Researcher: This site on LolB, an outer-membrane lipoprotein from Pseudoalteromonas, mixes aromatic and aliphatic side chains with acidic and basic ones. A nanobody has to cover the greasy parts without leaving the polar groups stripped of water and short of partners.

The target sequence is: MFFLFISGCAQKISPPKQQMRDWKVSLQSQSAWQASGKLAFISDTDRQSANFNWHYENGKQHLILTSFIGTRILSLKELAQHSELQYDGNTYFDTNSQQLVKRLSGLDLPVAQAPAWLTGTVDNPTNQYDDQARLTSSVWTDENGQLWQAQYQQFNLIEGMWLPTRMNLSHNKLRIKIQLNSWQF

The starting nanobody is: QVQLQESGGGLVQPGGSLRLSCAASGFPLSIYVMSWVRQAPGEGREWVSYILPLIGLKYYADSVKGRFTIARDNVKNTLYLLMDSLKSDDTAVYYCARAPPDSIRTGRPSDFDVWGQGTQVTVSS

This is the structural model for those sequences.
């Protein structure tokens, strides 16, 4: 019994079509989770990678990036009324995390909606889905008029829910690869 | 007092190497888009390279890819441009520049809100 739980119950279950929709309702009802893995920022001339831990709880989120040797690179918090970023010994503030990241990085990333993007529960008219109702792609235009694309490449069945384990975001000359190695609820 | 000050320019023969430095004061350069821009005599300013804040992703103009390297030292608050395999076409005044937050990176002088005074690089045989 114990070996069956470890050896792949999450990957061998292919639920009926109606039960696959029930998994989405269950996922959308989650008030807290934690995800960890790797991020890579890739241009045509460079690649920068980090490990991440992403904690979500009741509309708040906390992202920590660390180097491969374990040193903290940055910490980003989205709280009810403001956001904080800790980097290189300093703390920076803004009204929300998207504005903070945009101001400091120049990238208009949908960080405030990251819980929906990471779980594949975002609701856009451009969404494409596979035959198991899992989000496979989404396209949107940022505040600067630039076109972004999300691609979901791999899912695992975890606690009865289909969760992304590999995805990327891209526009123009930038690709952000996200490998989600662990999900905890 | 926000300032950028370049150094390290000079005369070098074709095929030679040079390292430019840009000391920043009054702000931490690690949280801004920092760039090198050059201007040849009688020409407009040409974007050379930039480095993104935070994670430090680097971009290069096609004319310098594989020959130039941008680098950042957060402890010394200094930006570098390592130039290898220099050509006569690289002769220019080289400027260090800071982009404001939310800037559109078109490579135009209006993309940047703080400029250094420049350092001359001359490549001649």
């Amino acid at each position: 019994m114990f070996f069956l739980f470890i050896s792949g119950c999450a990957q061998k279950i292919s639920p009926p079509k109606q039960q696959m929709r029930d998994w989405k309702v269950s996922l959308q009802s989650q008030s807290a989770w934690q995800a960890s893995g790797k991020l890579a920022f890739i241009s045509d001339t460079d690649r920068q990678s980090a490990n991440f831990n992403w904690h979500y709880e009741n509309g708040k989120q906390h992202l920590i990036l660390t180097s491969f040797i374990g040193t903290r690179i940055l910490s980003l918090k989205e709280l009810a009324q403001h956001s904080e970023l800790q980097y290189d010994g300093n703390t920076y503030f803004d009204t929300n995390s998207q504005q903070l990241v945009k101001r400091l990085s120049g990238l208009d990333l949908p960080v405030a909606q990251a819980p929906a993007w990471l779980t594949g529960t975002v609701d856009n008219p451009t969404n494409q889905y596979d035959d198991q109702a899992r989000l496979t792609s989404s396209v949107w235009t940022d505040e600067n008029g630039q076109l972004w694309q999300a691609q979901y490449q791999q899912f695992n069945l975890i606690e009865g829910m289909w969760l992304p384990t590999r995805m990327n975001l891209s526009h123009n000359k930038l690709r952000i690869k996200i490998q989600l190695n662990s999900w905890q609820f | 007092q926000v300032q950028l000050q370049e150094s390290g320019g000079g005369l070098v023969q074709p095929g030679g190497s040079l390292r430019l430095s840009c000391a920043a004061s009054g702000f931490p350069l690690s949280i801004y888009v920092m760039s090198w821009v050059r201007q040849a005599p009688g020409e407009g300013r040409e974007w050379v390279s930039y480095i993104l804040p935070l994670i430090g992703l680097k971009y290069y103009a096609d004319s310098v890819k594989g020959r130039f390297t941008i680098a950042r030292d957060n402890v010394k608050n200094t930006l570098y441009l390592l130039m290898d395999s220099l050509k006569s076409d690289d002769t220019a005044v080289y400027y260090c520049a800071r982009a404001p937050p939310d800037s559109i990176r078109t490579g135009r002088p209006s993309d940047f809100d703080v400029w250094g005074q420049g350092t001359q690089v001359t490549v001649s045989s």

Modeller: All structures and binding changes here are computed from modelled interfaces, not measured. Numbering is sequential along each chain, with no antibody scheme.

Researcher: Would G56→L/K58→D, in CDR2, be a step backward for this binder?

Modeller: Yes, predicted binding worsens greatly, and no reliable pose emerges. In the starting design, binder G56 grazes target D46 and Q48, while binder K58 forms a salt bridge with target D46 and backbone hydrogen bonds to target S43, T45 and D46. Aspartate may repel that acidic loop, or leucine may crowd it, but this round cannot separate them. The start remains the current lead.

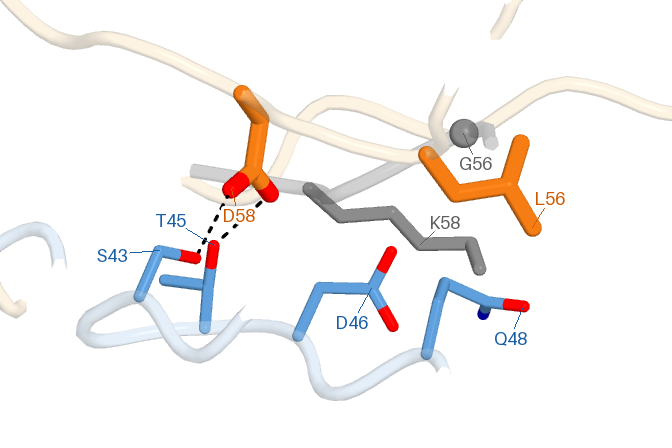
G56→L/K58→D with target S43, T45, D46 and Q48, showing old side chains in gray, new ones in orange and target residues in blue. The close-ups each come from a single predicted structure, whose polar contacts are dashed; the description keeps to bonds found in a majority of the models.

Researcher: Suppose someone swaps in I55→N. Is that an upgrade?

Modeller: No, a large predicted downgrade. This CDR2 isoleucine rests against target F41, and with asparagine the binder has no dependable placement. A polar amide is probably a poor partner for that aromatic ring.

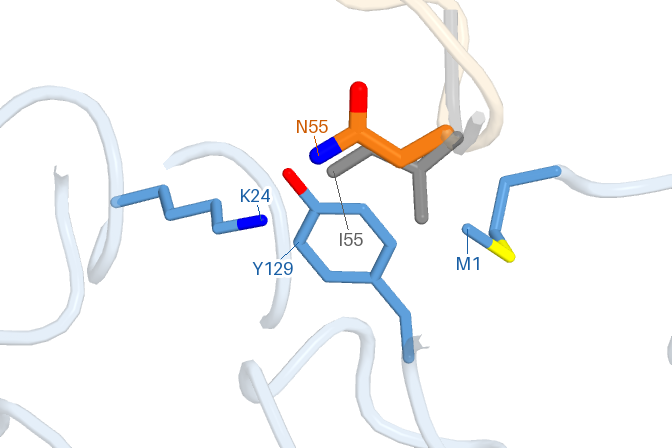
I55→N with target M1, K24 and Y129, the earlier binder overlaid on the new pose.

Researcher: What do you expect L54→I to do to binding strength?

Modeller: Probably strengthen it, so this becomes the current lead. The CDR2 leucine contacts target L85 and Y87, with a backbone hydrogen bond to the latter. Isoleucine instead lies against target Y87 and L104. Binder L52 gains contact with target L107, binder N74 replaces R72 in hydrogen bonding to target Y87, and binder S30 loses its bond to target D88. Branching nearer the backbone may seat the loop better on this hydrophobic patch.

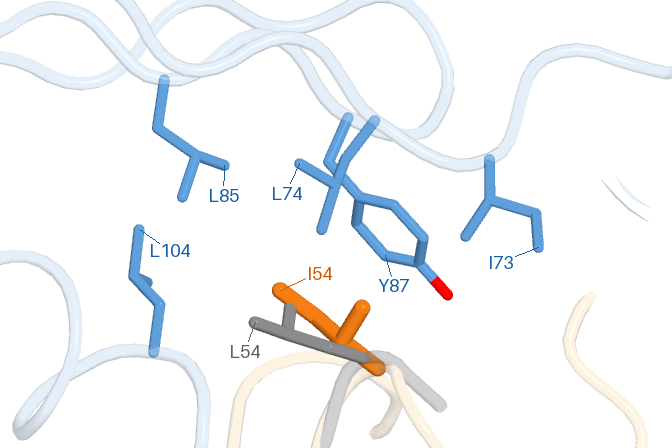
L54→I with target I73, L74, L85, Y87 and L104.

Researcher: Does K58→Y improve complementarity at the interface?

Modeller: No, modelled binding worsens sharply. The lysine's salt bridge and backbone bonds to the target's acidic loop give way to an uncertain pose. A rigid, bulky ring may not fit where a flexible chain does.

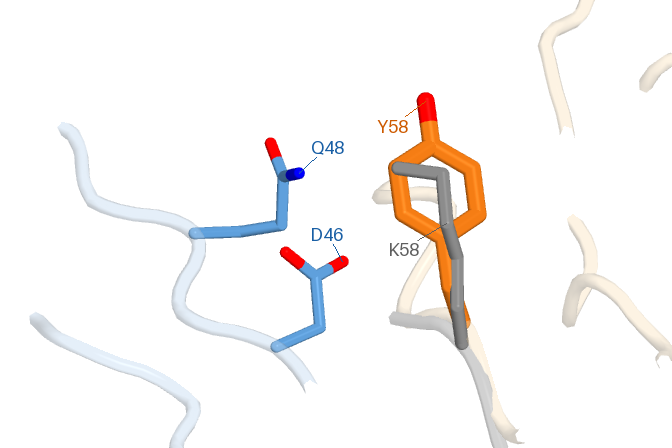
K58→Y with target D46 and Q48.

Researcher: Does the nanobody bind better with L57→R?

Modeller: No, it is predicted to bind far worse, with no convincing pose. The CDR2 leucine nestles among target F41, I42, S43, D46, R47 and Q48. Arginine is plausibly too long and polar for that niche.

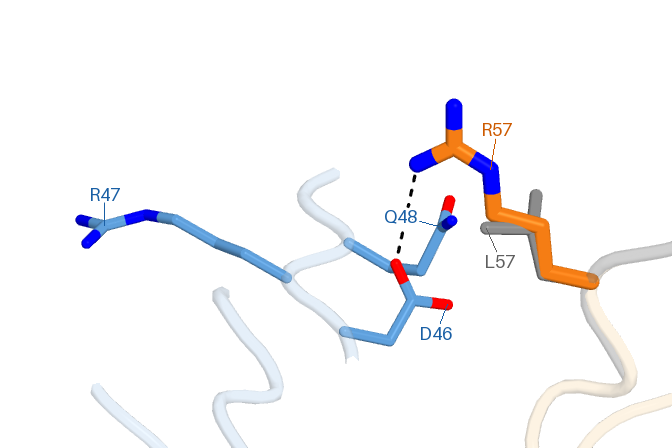
L57→R with target D46, R47 and Q48, the earlier binder overlaid on the new pose.

Researcher: Would L52→I, also in CDR2, be a step backward?

Modeller: Yes, computed binding worsens. Leucine reaches target L107, whereas isoleucine only brushes target S105. Binder I31 also loses target L104, and binder K58 loses its backbone bond to target S43. The swap that helps at position 54 hurts here, suggesting that shape matters as well as greasiness. The current lead keeps L52.

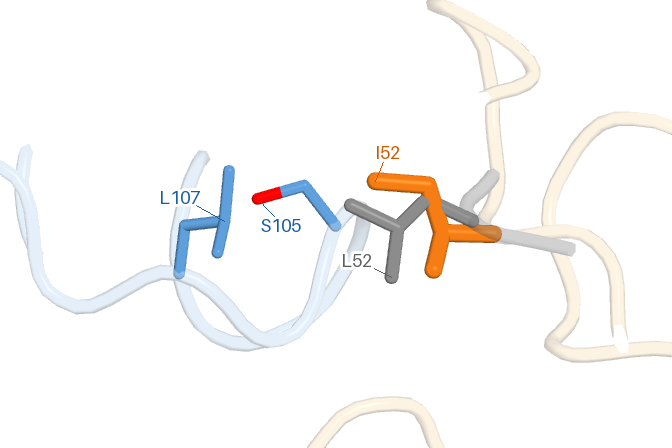
L52→I with target S105 and L107.

Researcher: Suppose G107→D goes into CDR3. Is that an upgrade?

Modeller: Yes, a predicted upgrade, and it joins the current lead. Neither residue touches the target steadily, so the effect appears indirect. Binder I104 gains contact with target K102, and binder K65 no longer sits near the like charge of target K173. However, hydrogen bonds from binder K58 to target T45 and from binder R105 to target G106 disappear, so the contacts do not clearly explain the gain.

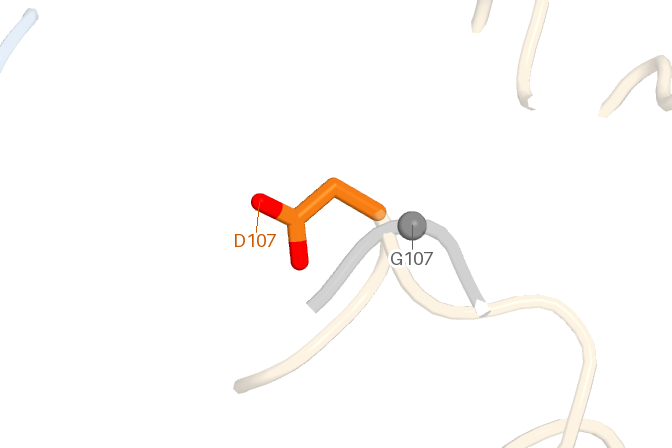
G107→D, with no target residue near enough to draw.

Researcher: What effect, if any, do you expect from S103→A/T106→H?

Modeller: Probably stronger binding, and both CDR3 mutations carry forward. Binder T106 has no stable contact, but histidine hydrogen bonds to the backbone of target G106. Binder position 103 goes from skimming target G106 to skimming target K102, which binder I104 no longer contacts. Histidine's longer reach is a plausible explanation, though neither mutation is assessed alone.

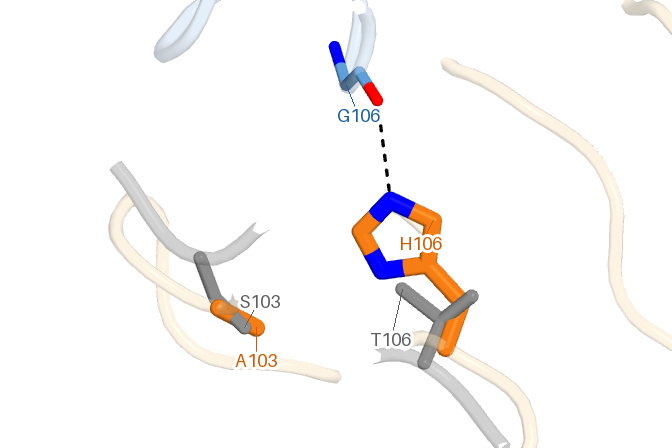
S103→A/T106→H with target G106.

Researcher: Does I31→T, in CDR1, improve complementarity?

Modeller: No, predicted binding is essentially unchanged. Isoleucine touches target Y87, Y92 and L104, while threonine retains only Y87. The other contacts apparently add little, and the current lead stays as it is.

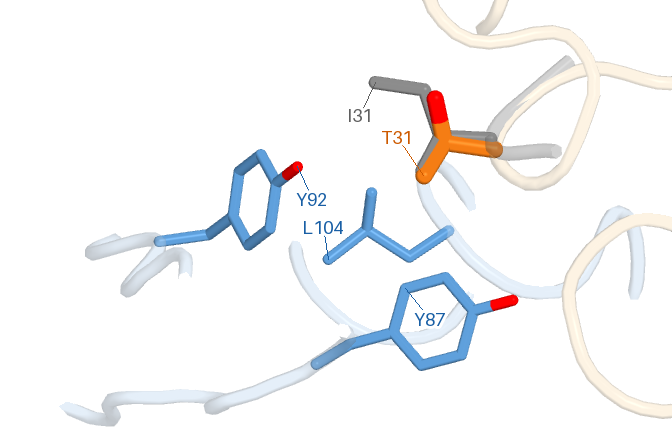
I31→T with target Y87, Y92 and L104.

Researcher: Is binding better with L57→D/K58→L?

Modeller: No, far worse in the prediction, and the pose becomes unreliable. Binder L57 otherwise fills the niche by target F41, and binder K58 pairs with target D46. Putting a carboxylate into that niche, beside an acidic loop, seems costly, although either mutation could contribute.

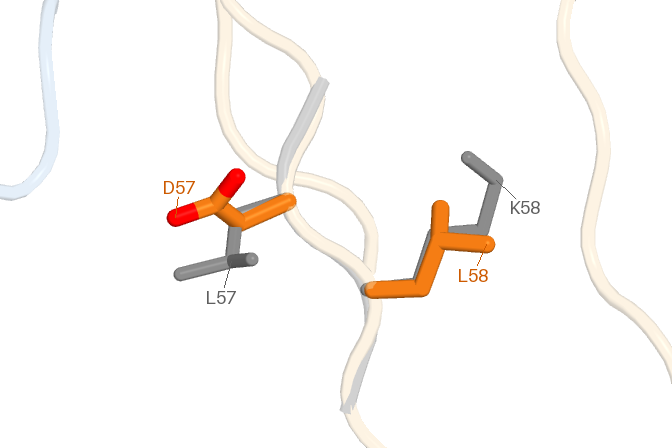
L57→D/K58→L, the earlier binder overlaid on the new pose, with no target residue near enough to draw.

Researcher: Would G56→A/L57→P be a step backward?

Modeller: Yes, a large one in modelled binding, with no trustworthy placement. Alanine replaces a glycine lying lightly against target D46 and Q48, and proline replaces the leucine beside target F41. Both restrict the backbone, so the loop may lose its shape as well as its packing.

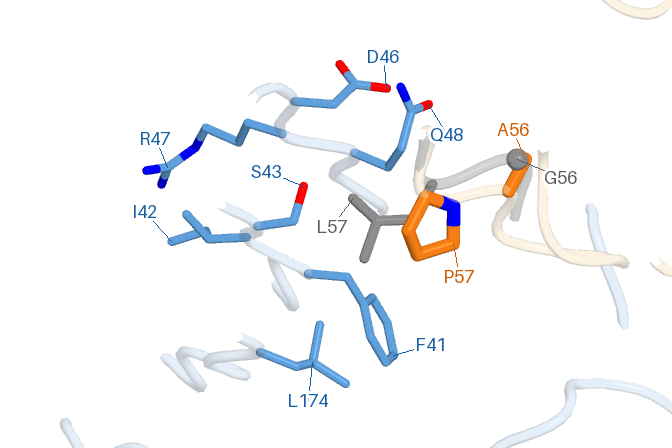
G56→A/L57→P with target F41, I42, S43, D46, R47, Q48 and L174.

Researcher: Suppose someone swaps in Y59→A/D102→P. Is that an upgrade?

Modeller: No, a steep predicted downgrade. In CDR2, Y59 leans on target S43 and K173 and hydrogen bonds to the latter's backbone, whereas alanine merely grazes target T45. In CDR3, proline meets target K102 more closely than aspartate does. Binder I54 also loses target L104. Removing the tyrosine is the likelier cause, but this round does not isolate it.

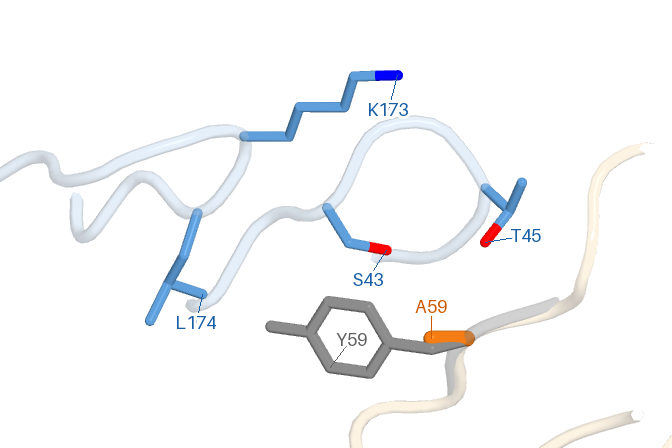
Y59→A with target S43, T45, K173 and L174.

Researcher: What do you expect G56→D to do to binding?

Modeller: Probably nothing. Aspartate, like glycine, only skims target D46 and Q48. Binder S30 and I54 regain hydrogen bonds to target D88 and Y87, respectively, without evident benefit. The current lead keeps glycine, though it seems not to be essential.

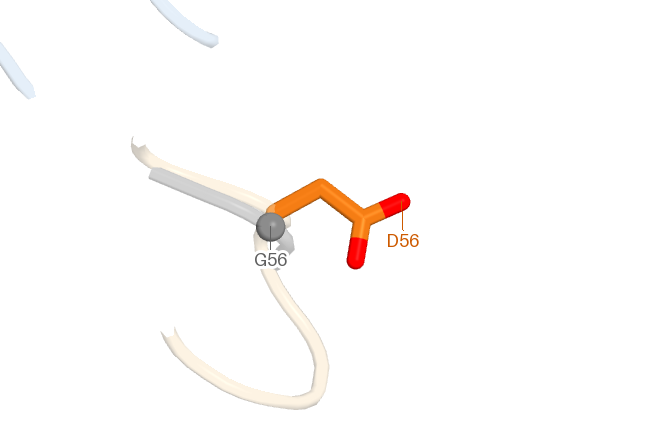
G56→D, with no target residue near enough to draw.

Researcher: Does R105→D improve complementarity?

Modeller: No, computed binding stays about level. Neither side chain at this CDR3 position holds a lasting target contact, which may be why reversing the charge matters so little. Arginine stays.

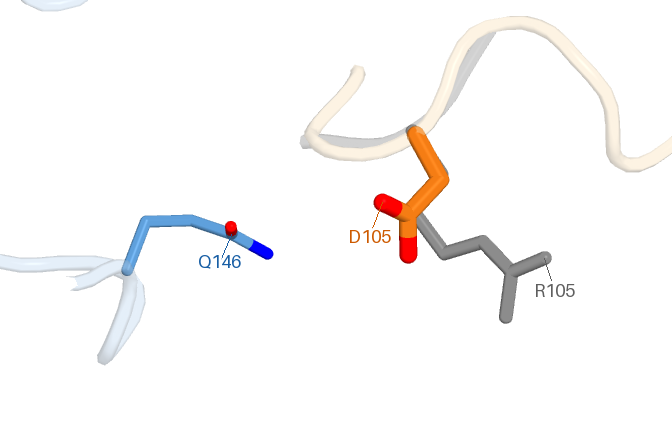
R105→D with target Q146.

Researcher: Does the nanobody bind better with K58→S?

Modeller: No, it is predicted to bind about the same, so lysine stays. Serine preserves the backbone bonds to target S43 and D46 and replaces the salt bridge with a hydrogen bond to D46. Positive charge thus looks dispensable, which suggests that tyrosine's problem here is its bulk.

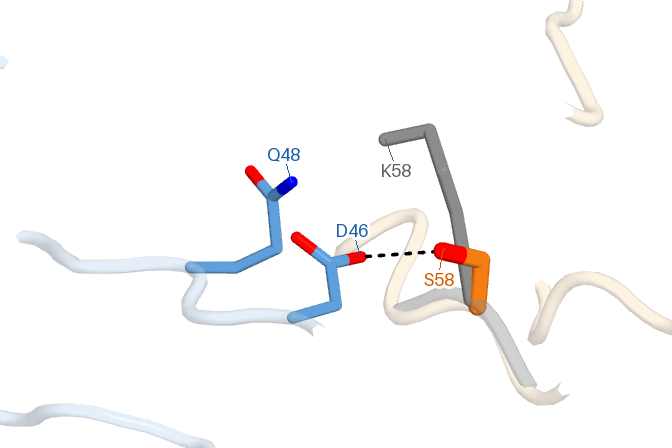
K58→S with target D46 and Q48.

Researcher: Would L57→H be a step backward?

Modeller: Yes, predicted binding falls a long way. Leucine's snug fit between target F41 and Q48 gives way to an unsettled pose. As with arginine, a more polar, differently shaped side chain seems unsuited to this niche.

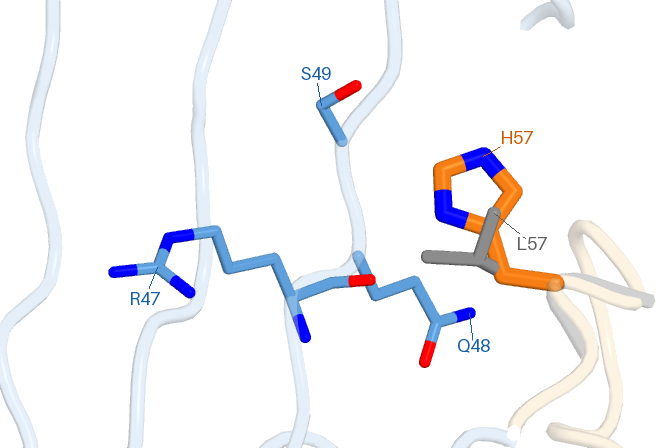
L57→H with target R47, Q48 and S49, the earlier binder overlaid on the new pose.

Researcher: Which design is best overall?

Modeller: The one carrying L54→I/S103→A/T106→H/G107→D. Its interface is confidently modelled, and it is predicted to bind far better than the start.

Its sequence is: QVQLQESGGGLVQPGGSLRLSCAASGFPLSIYVMSWVRQAPGEGREWVSYILPIIGLKYYADSVKGRFTIARDNVKNTLYLLMDSLKSDDTAVYYCARAPPDAIRHDRPSDFDVWGQGTQVTVSS

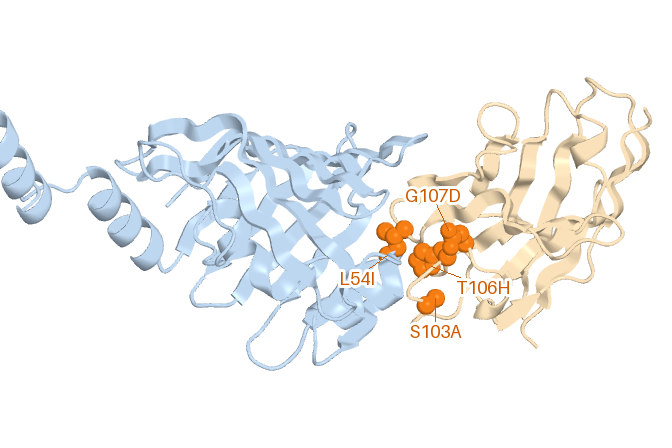
The final complex, with the target pale blue, the binder pale orange and side chains that differ from the start as orange spheres.

Researcher: What does this target want from a binder?

Modeller: The predictions favor an interface carried by CDR2, with well-shaped aliphatic side chains: L52 against target L107, I54 against target Y87 and L104, I55 on target F41, and L57 in the neighboring niche. Binder position 58 suits lysine or serine, which keep the backbone bonds and give target D46 a polar partner. Binder Y59 looks worth keeping, though that evidence comes from a paired mutation.

In CDR3, they favor D107 and the combination of A103 with H106, which reaches the target backbone. Binder positions 31, 56 and 105 each tolerate a substitution without gain. The predictions argue against isoleucine at binder position 52, tyrosine at 58 and, above all, polar or charged replacements at 55 and 57.